# Substitutions in a minibinder against a rhodanese domain-containing protein

The target is a rhodanese domain-containing protein from Phaeodactylum tricornutum, or possibly one domain of it.

Target sequence: MQSLLADLDTNGRGKTRTVALDVRSPAEVSQTGPLSPSVITFPLNLIQEGAFAMPEKEFQKKYGIAKPLPDERLVFSCKSGMRAGMAADIAAKAGYKNVVVYPGGSAEWF

Starting binder: DFRRLRVFRVKHGDYELILVKERNEDGTIRYSIYTSGGWEVIASSIKSLIEFLLDFFKMSEEEVDKIVKVIESN

The predicted pose of the binder on its target:
């Protein structure tokens, strides 16, 4: 995980073809800080409510980032892995072809 | 340039899982789960693997113990 985040922080989404989403609540992320500058806080409830089914233009308007493309690598994280696994299953069903979960807490990431 | 050191295949609930102990290029160990749901897990420790099996897949401690004994053999 550390080398993936370092690469993303250095080279960006365009070169790495990677989008890293922390599915914890904003309050949880505020308590620990973000896992790295490139990790986007994207709570699980948004995914459960159909964020990935939304058209690209609507997604960008609502969330302020370009919607992940189906061939980009989606990386999900949370505290113990439960919510990240739920998000990954939803994303895979929505047509994302490269979906990864990194379980564990901020201690394994720092 | 990594090596697969141990492989364990299991069906659990609606999932078919392939659990793999692997050596990274830097010599460290990682544990991967390839799921029939079309997504994967990459854990940097056996503890994180165990927690994910218990929490997400709802495996019993007995099932997890069996997997761990195979994956950590030798």
């Amino acid at each position: 995980m550390q080398s993936l985040l370092a690469d993303l922080d250095t080279n960006g989404r365009g070169k790495t073809r990677t989008v890293a989403l922390d599915v914890r609540s904003p309050a949880e992320v505020s308590q620990t800080g973000p896992l790295s500058p490139s990790v986007i806080t994207f709570p699980l409830n948004l995914i459960q409510e159909g964020a990935f089914a939304m058209p690209e233009k609507e997604f960008q308007k609502k969330y302020g980032i370009a919607k992940p493309l189906p061939d980009e690598r989606l990386v999900f994280s949370c505290k113990s892995g439960m919510r990240a696994g739920m998000a990954a299953d939803i994303a895979a069903k929505a047509g994302y072809k490269n979906v990864v979960v990194y379980p564990g807490g901020s201690a394994e990431w720092f | 340039d990594f090596r697969r050191l141990r492989v364990f295949r299991v069906k659990h609930g609606d999932y078919e899982l392939i659990l793999v102990k692997e050596r990274n290029e830097d010599g460290t160990i990682r544990y991967s789960i390839y799921t029939s749901g079309g997504w994967e897990v990459i854990a940097s420790s056996i503890k994180s693997l165990i927690e994910f099996l218990l929490d997400f897949f709802k495996m019993s401690e007995e099932e997890v113990d069996k997997i761990v004994k195979v994956i950590e053999s030798n």

All structures and outcomes described here come from computational prediction, not from measurement.

## The paired strands and target D89

The first design carries E40Q. Binder E40 lies in strand 4, where its backbone hydrogen-bonds to the backbone of target V99 and V101, and it rests against target V100. Computed binding goes down sharply, so the starting sequence remains the parent, the best design so far and the one on which substitutions are made. The variant has no reliable placement on the target. Glutamine could make the same backbone bonds, so the lost charge may matter, but the contacts do not show why.

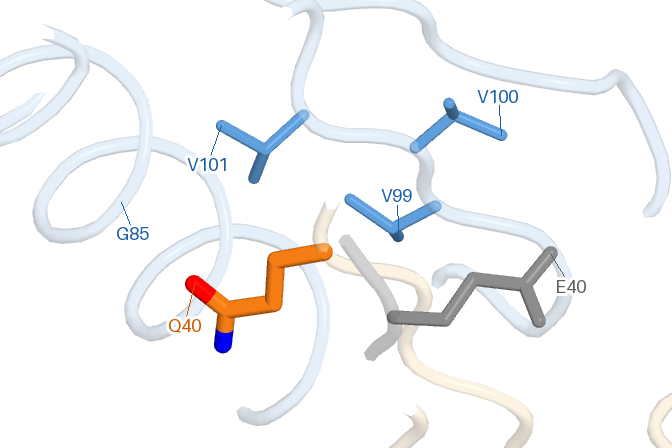
E40Q beside target V99, V100 and V101, with the old side chain in gray, the new one in orange and target residues in blue. Dashes in these pictures mark polar contacts in a single prediction; the description keeps to bonds found in a majority of the models.

Y15H changes a tyrosine in binder strand 2 that hydrogen-bonds to target D89. The substitution is predicted to be strongly deleterious, and no dependable bound arrangement emerges. Histidine can also donate a hydrogen bond, but it is shorter and may not reach the carboxylate.

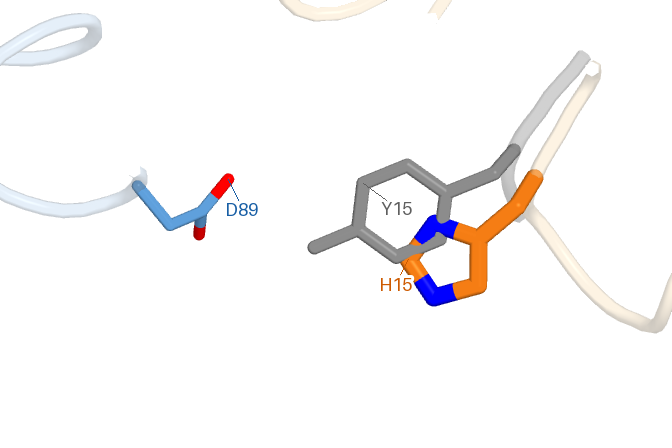
Y15H near target D89, with the variant laid onto the parent's pose.

The next design pairs Y15Q, at that same contact with target D89, with V41L, at a strand 4 valine that touches target P103. It is expected to reduce affinity greatly. Binder L41 reaches both V101 and P103 of the target, but Q15 makes no lasting contact. Binder W39 also loses its hold on target D89, and binder F52 loses target V101. The loss of bonds to the aspartate is a plausible cause, though the two substitutions cannot be separated.

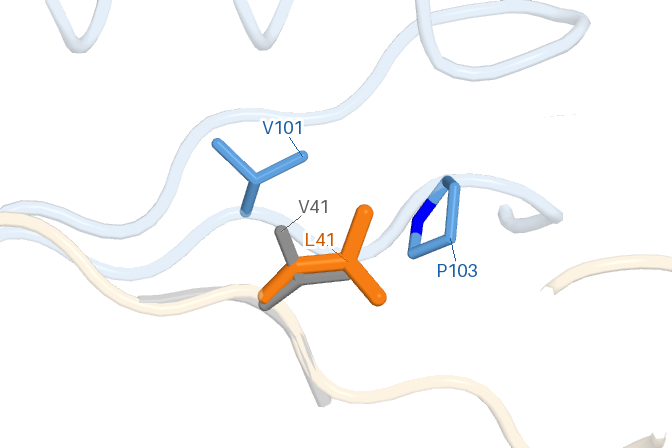
V41L with target V101 and P103.

## Helix 1 and the neighbouring strands

F52L alters a ring in binder helix 1 that lies across target G81, G85, V101 and P103. Computed binding falls steeply, and the complex can no longer be modelled with confidence. Glycines leave the surface of a helix exposed, and a broad, flat ring probably covers that surface better than a branched leucine can.

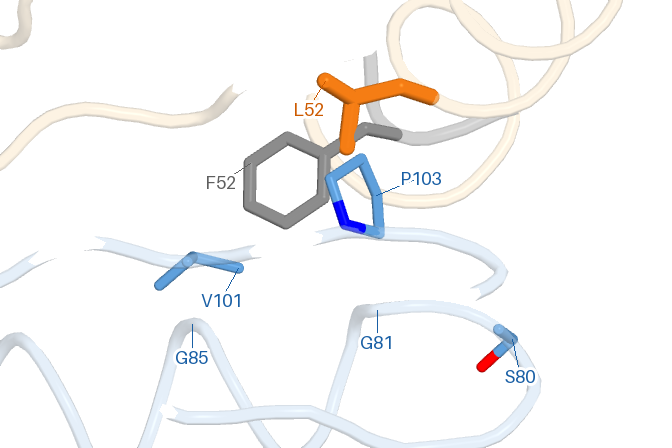
F52L among target G81, G85, V101 and P103.

S48D and K58A come together. In the parent, helix 1 residue S48 hydrogen-bonds to target E108, while loop residue K58 only grazes target M82. The pair is predicted to be highly deleterious. D48 merely brushes target P103, G104 and G105, A58 has no stable contact, and binder S45 also loses its bond to target E108, although binder V41 gains target V101. A likely explanation is that a carboxylate repels the glutamate that serine once bonded, but K58A may contribute.

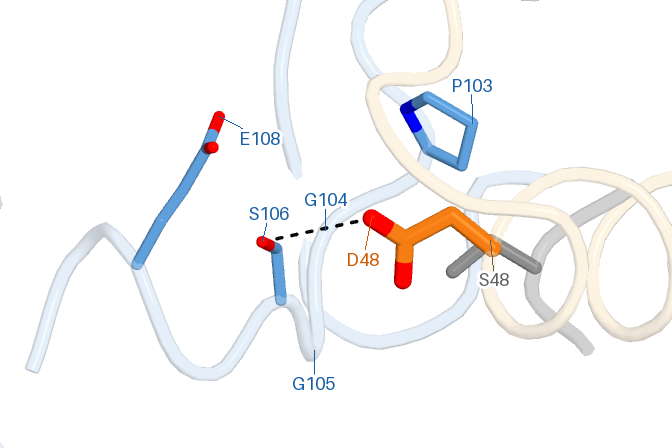
S48D beside target P103, G104, G105 and E108.

Another design combines Y15G with W39Y. Both original residues hydrogen-bond to target D89, and W39, in strand 4, also lies against target G85, A88, V99 and V101. The combination is expected to reduce affinity. Both bonds disappear, and Y39 retains packing only with target A88, D89 and V99, while binder V41 picks up target V101. The smaller ring seems to bridge the target's helix and strand less fully. The contacts do not explain why this pair costs less than Y15H alone.

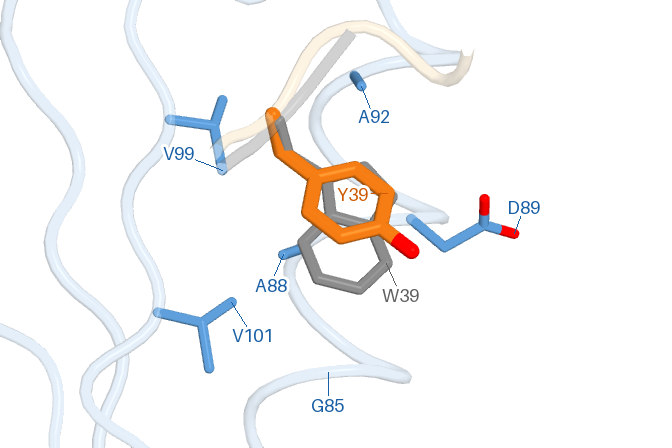
W39Y with target G85, A88, D89, V99 and V101.

S45N changes a binder loop serine bonded to target E108, and the accompanying F56M changes a helix 1 ring resting on target M82, G85 and M86. Computed binding goes down. N45 has no persistent contact, whereas M56 keeps the same neighbours, and binder D55 now touches target M82 and bonds to its backbone. Either the missing serine bond or the exchange of a rigid ring for a flexible chain could be responsible.

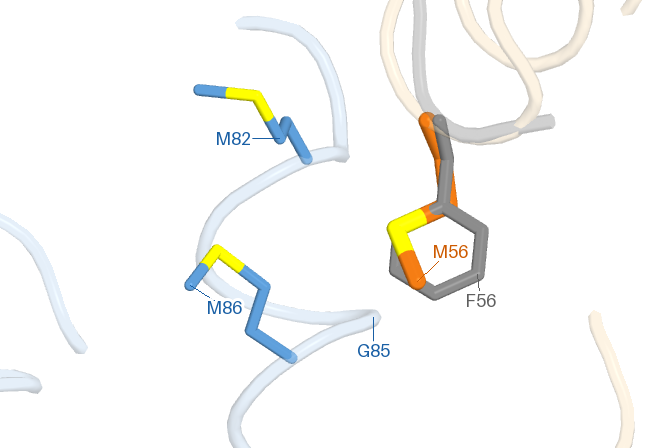
F56M against target M82, G85 and M86.

I42V is tried with F52Y. Binder I42, in strand 4, contacts target V100 and Y102 and shares a backbone hydrogen bond with target V101, while F52 covers the patch around target G81 and G85. The design is expected to reduce affinity severely, and it yields no trustworthy complex. Valine offers less nonpolar surface and tyrosine brings a hydroxyl to a largely nonpolar site, so both are plausible culprits.

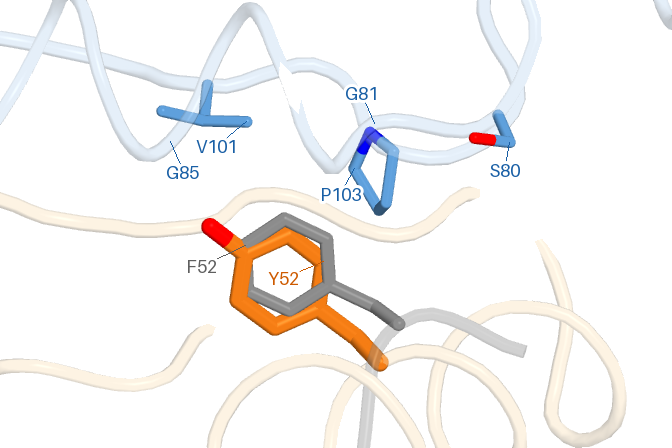
F52Y near target G81, G85, V101 and P103.

I18V trims a residue in binder strand 2 that has no regular contact with the target. It is predicted to be neutral and is not carried forward. V18 likewise stays clear of the target, and the binder's fold presumably tolerates a slightly smaller side chain here.

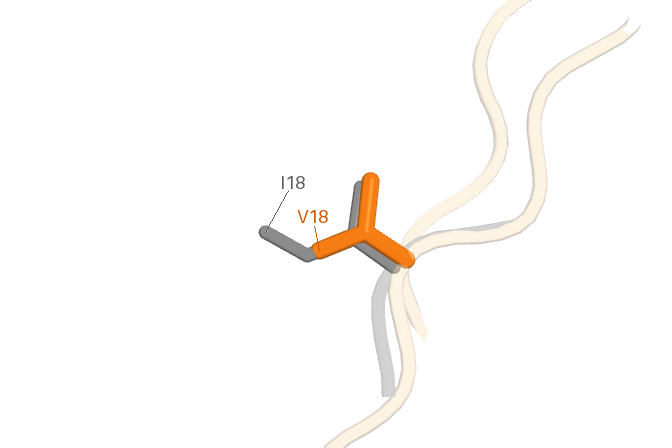
I18V, with no target residue close enough to be drawn.

A43S and F52I change two binder residues that touch target P103, the alanine from strand 4 and the phenylalanine as part of its wider patch. Computed binding drops a long way, and the binder's position becomes uncertain. This fits the idea that a branched aliphatic chain cannot replace the ring, although the added polarity of serine may hurt too.

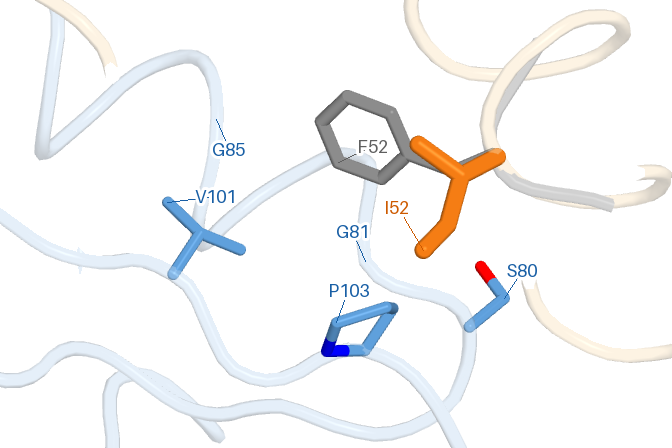
F52I with target G81, G85, V101 and P103, the variant overlaid on the parent's pose.

## Around target P103 and E108

V41F enlarges the binder valine next to target P103, and S48T adds a methyl group to a serine bonded to target E108. Together they are predicted to be neutral, and the parent is retained. F41 touches target V101 and P103, and T48 keeps the hydrogen bond while packing against target P103 and E108. Binder A43, however, loses target P103, so gains and losses may cancel. Unlike aspartate, threonine preserves the hydroxyl at position 48, which probably explains why it is tolerated.

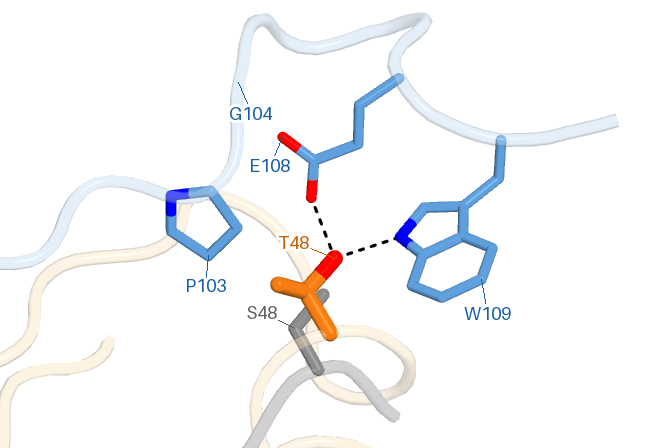
S48T beside target P103, G104, E108 and W109.

The following design carries T28V, at a strand 3 position with no consistent target contact, and S45T, at a loop serine bonded to target E108. It is expected to enhance affinity and becomes the parent, with both substitutions carried forward. Neither new residue holds a steady contact in this model, so the interface does not explain the gain. Valine might stabilize the strand, or threonine might stiffen the loop, but neither is tested alone.

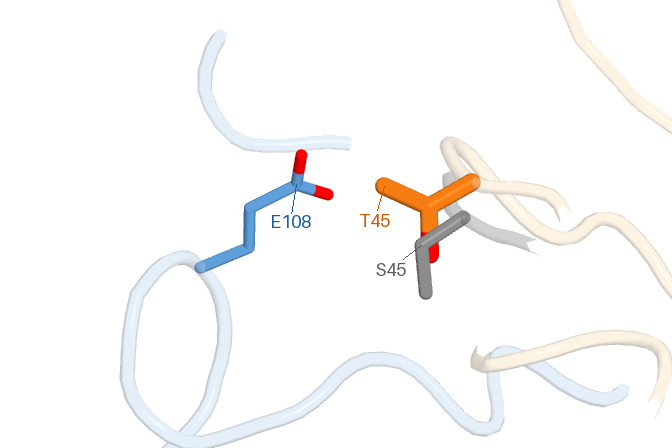
S45T near target E108.

On this new parent, S44R replaces another loop serine bonded to target E108, and K58M replaces the lysine that skims target M82. Computed binding is essentially unchanged, and neither substitution is kept. R44 lies against target E108 and makes a hydrogen bond to it involving the backbone, binder T45 now bonds to the same glutamate, and M58 has no lasting contact. The positive charge brings no evident net benefit, perhaps because the site is exposed to water.

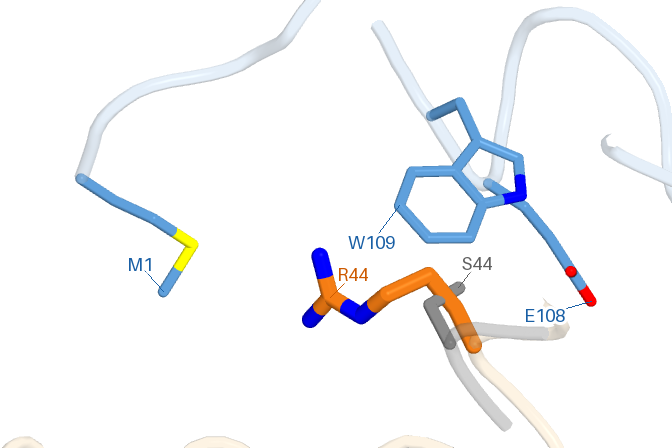
S44R with target M1, E108 and W109.

## The target helix from G81 to A92

Y15E puts an acid in place of the binder tyrosine that bonds to target D89. The substitution is predicted to be deleterious. E15 does not engage the target and binder F52 loses target V101, although binder T45 bonds to target E108. Charge repulsion may play a part, but no replacement tried at position 15 shows the tyrosine's hydrogen bond, which suggests that its reach and hydroxyl are what count.

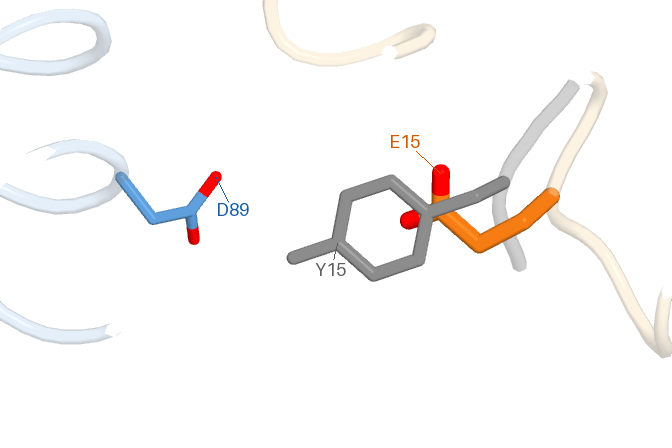
Y15E near target D89.

E40Q returns alongside F52E, so this design alters both the binder residue paired with target V99 and V101 and the ring over target G81 and G85. Computed binding goes down heavily, leaving no credible bound structure. Burying a carboxylate on that patch should be costly, but E40Q alone has a large effect on the earlier parent, so the share due to F52E is unknown.

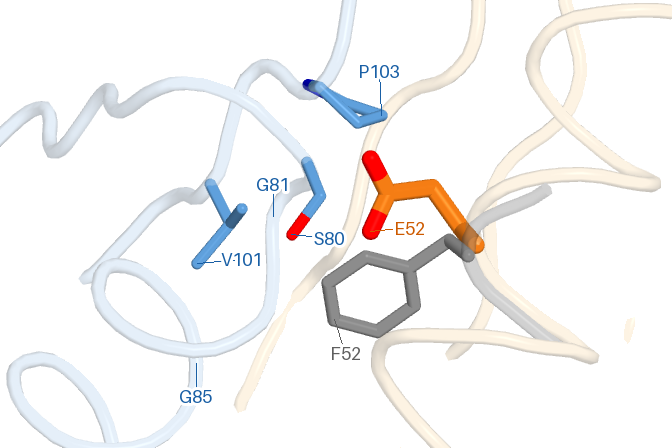
F52E among target G81, G85, V101 and P103, with the variant placed on the parent's pose.

F52Y is then made by itself, adding a hydroxyl to the ring that contacts target G81, G85, V101 and P103. It is expected to reduce affinity substantially. Y52 gains a hydrogen bond to the backbone of target G81 but no longer covers target G85. Binder Y15 loses its bond to target D89, and binder F56 loses target M86. Accommodating the hydroxyl appears to shift the binder, so the new bond comes at the expense of its neighbours.

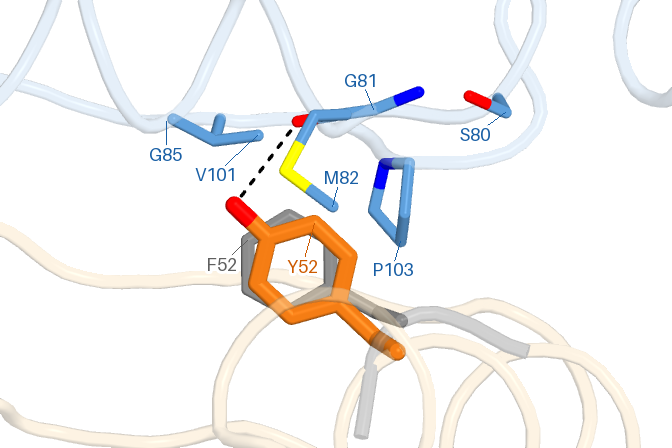
F52Y with target G81, M82, G85, V101 and P103.

G37H adds a side chain to a binder loop position that only lightly touches target D89 and A92. The substitution is predicted to be beneficial, and this design becomes the parent. H37 hydrogen-bonds to target D89, joining binder Y15 and W39, and binder T45 bonds to target E108. That threonine bond also appears in designs that bring no improvement, so the extra partner for the aspartate is the likelier source of the gain.

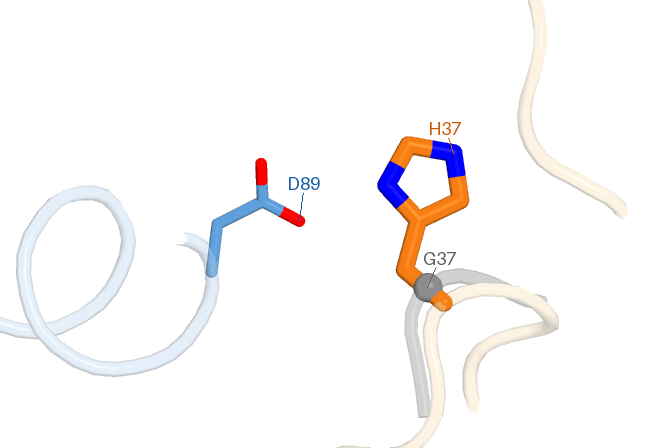
G37H beside target D89.

W39H and V41F are combined in binder strand 4, where the tryptophan spans target G85, A88, D89, V99 and V101 and the valine touches target P103. Computed binding goes down sharply, with no convincing placement of the binder, and the parent stands. Since V41F is tolerated alongside S48T, suspicion falls on histidine, which has much less surface than tryptophan, though this design does not isolate it.

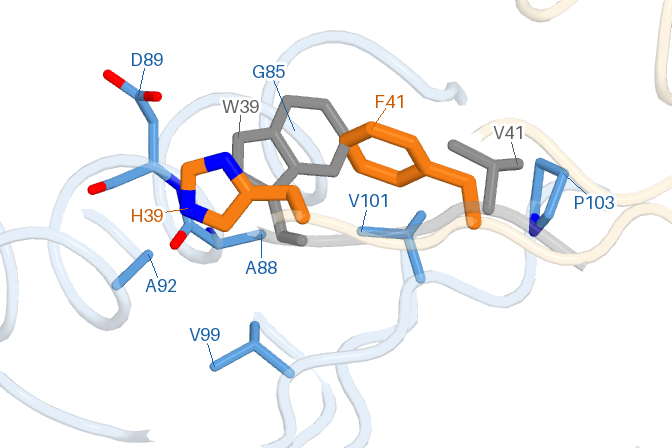
W39H and V41F near target G85, A88, D89, V101 and P103, with the variant laid onto the parent's pose.

## The whole interface

The best design carries T28V, G37H and S45T. Its interface is modelled with confidence, and its predicted binding is far better than that of the starting design.

Final binder: DFRRLRVFRVKHGDYELILVKERNEDGVIRYSIYTSHGWEVIASTIKSLIEFLLDFFKMSEEEVDKIVKVIESN

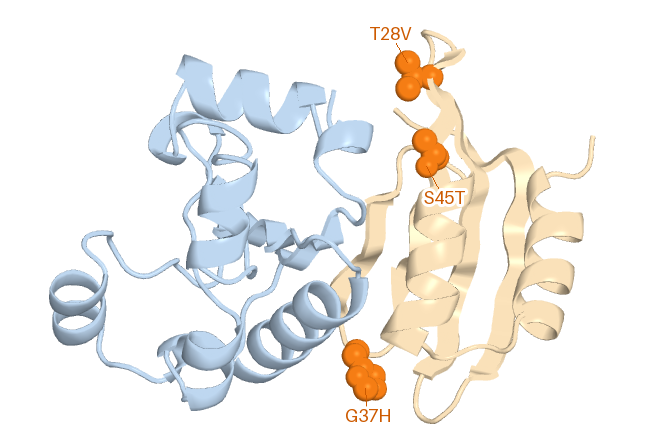
The final complex, with the target in pale blue, the binder in pale orange and side chains that differ from the start as orange spheres.

The predictions favor a binder whose strand 4 pairs with target V99 and V101 through the backbone of E40 and I42, with nonpolar side chains at 41 to 43 against target V100, Y102 and P103. They prefer glutamate to glutamine at 40, for reasons the contacts leave open. Against the target helix they favor large rings: tryptophan at 39, phenylalanine at 52 and, less certainly, phenylalanine at 56.

The target's two acidic anchors appear best served by hydrogen-bond donors, with binder Y15, H37 and W39 around D89, and small hydroxyl residues at binder positions 44, 45 and 48 around E108. The predictions argue most directly against replacing Y15 or F52, even with similar residues. Designs with paired substitutions also caution against a smaller ring at 39 or an acid at 48. A new polar contact is favored when it leaves the existing packing and hydrogen bonds in place.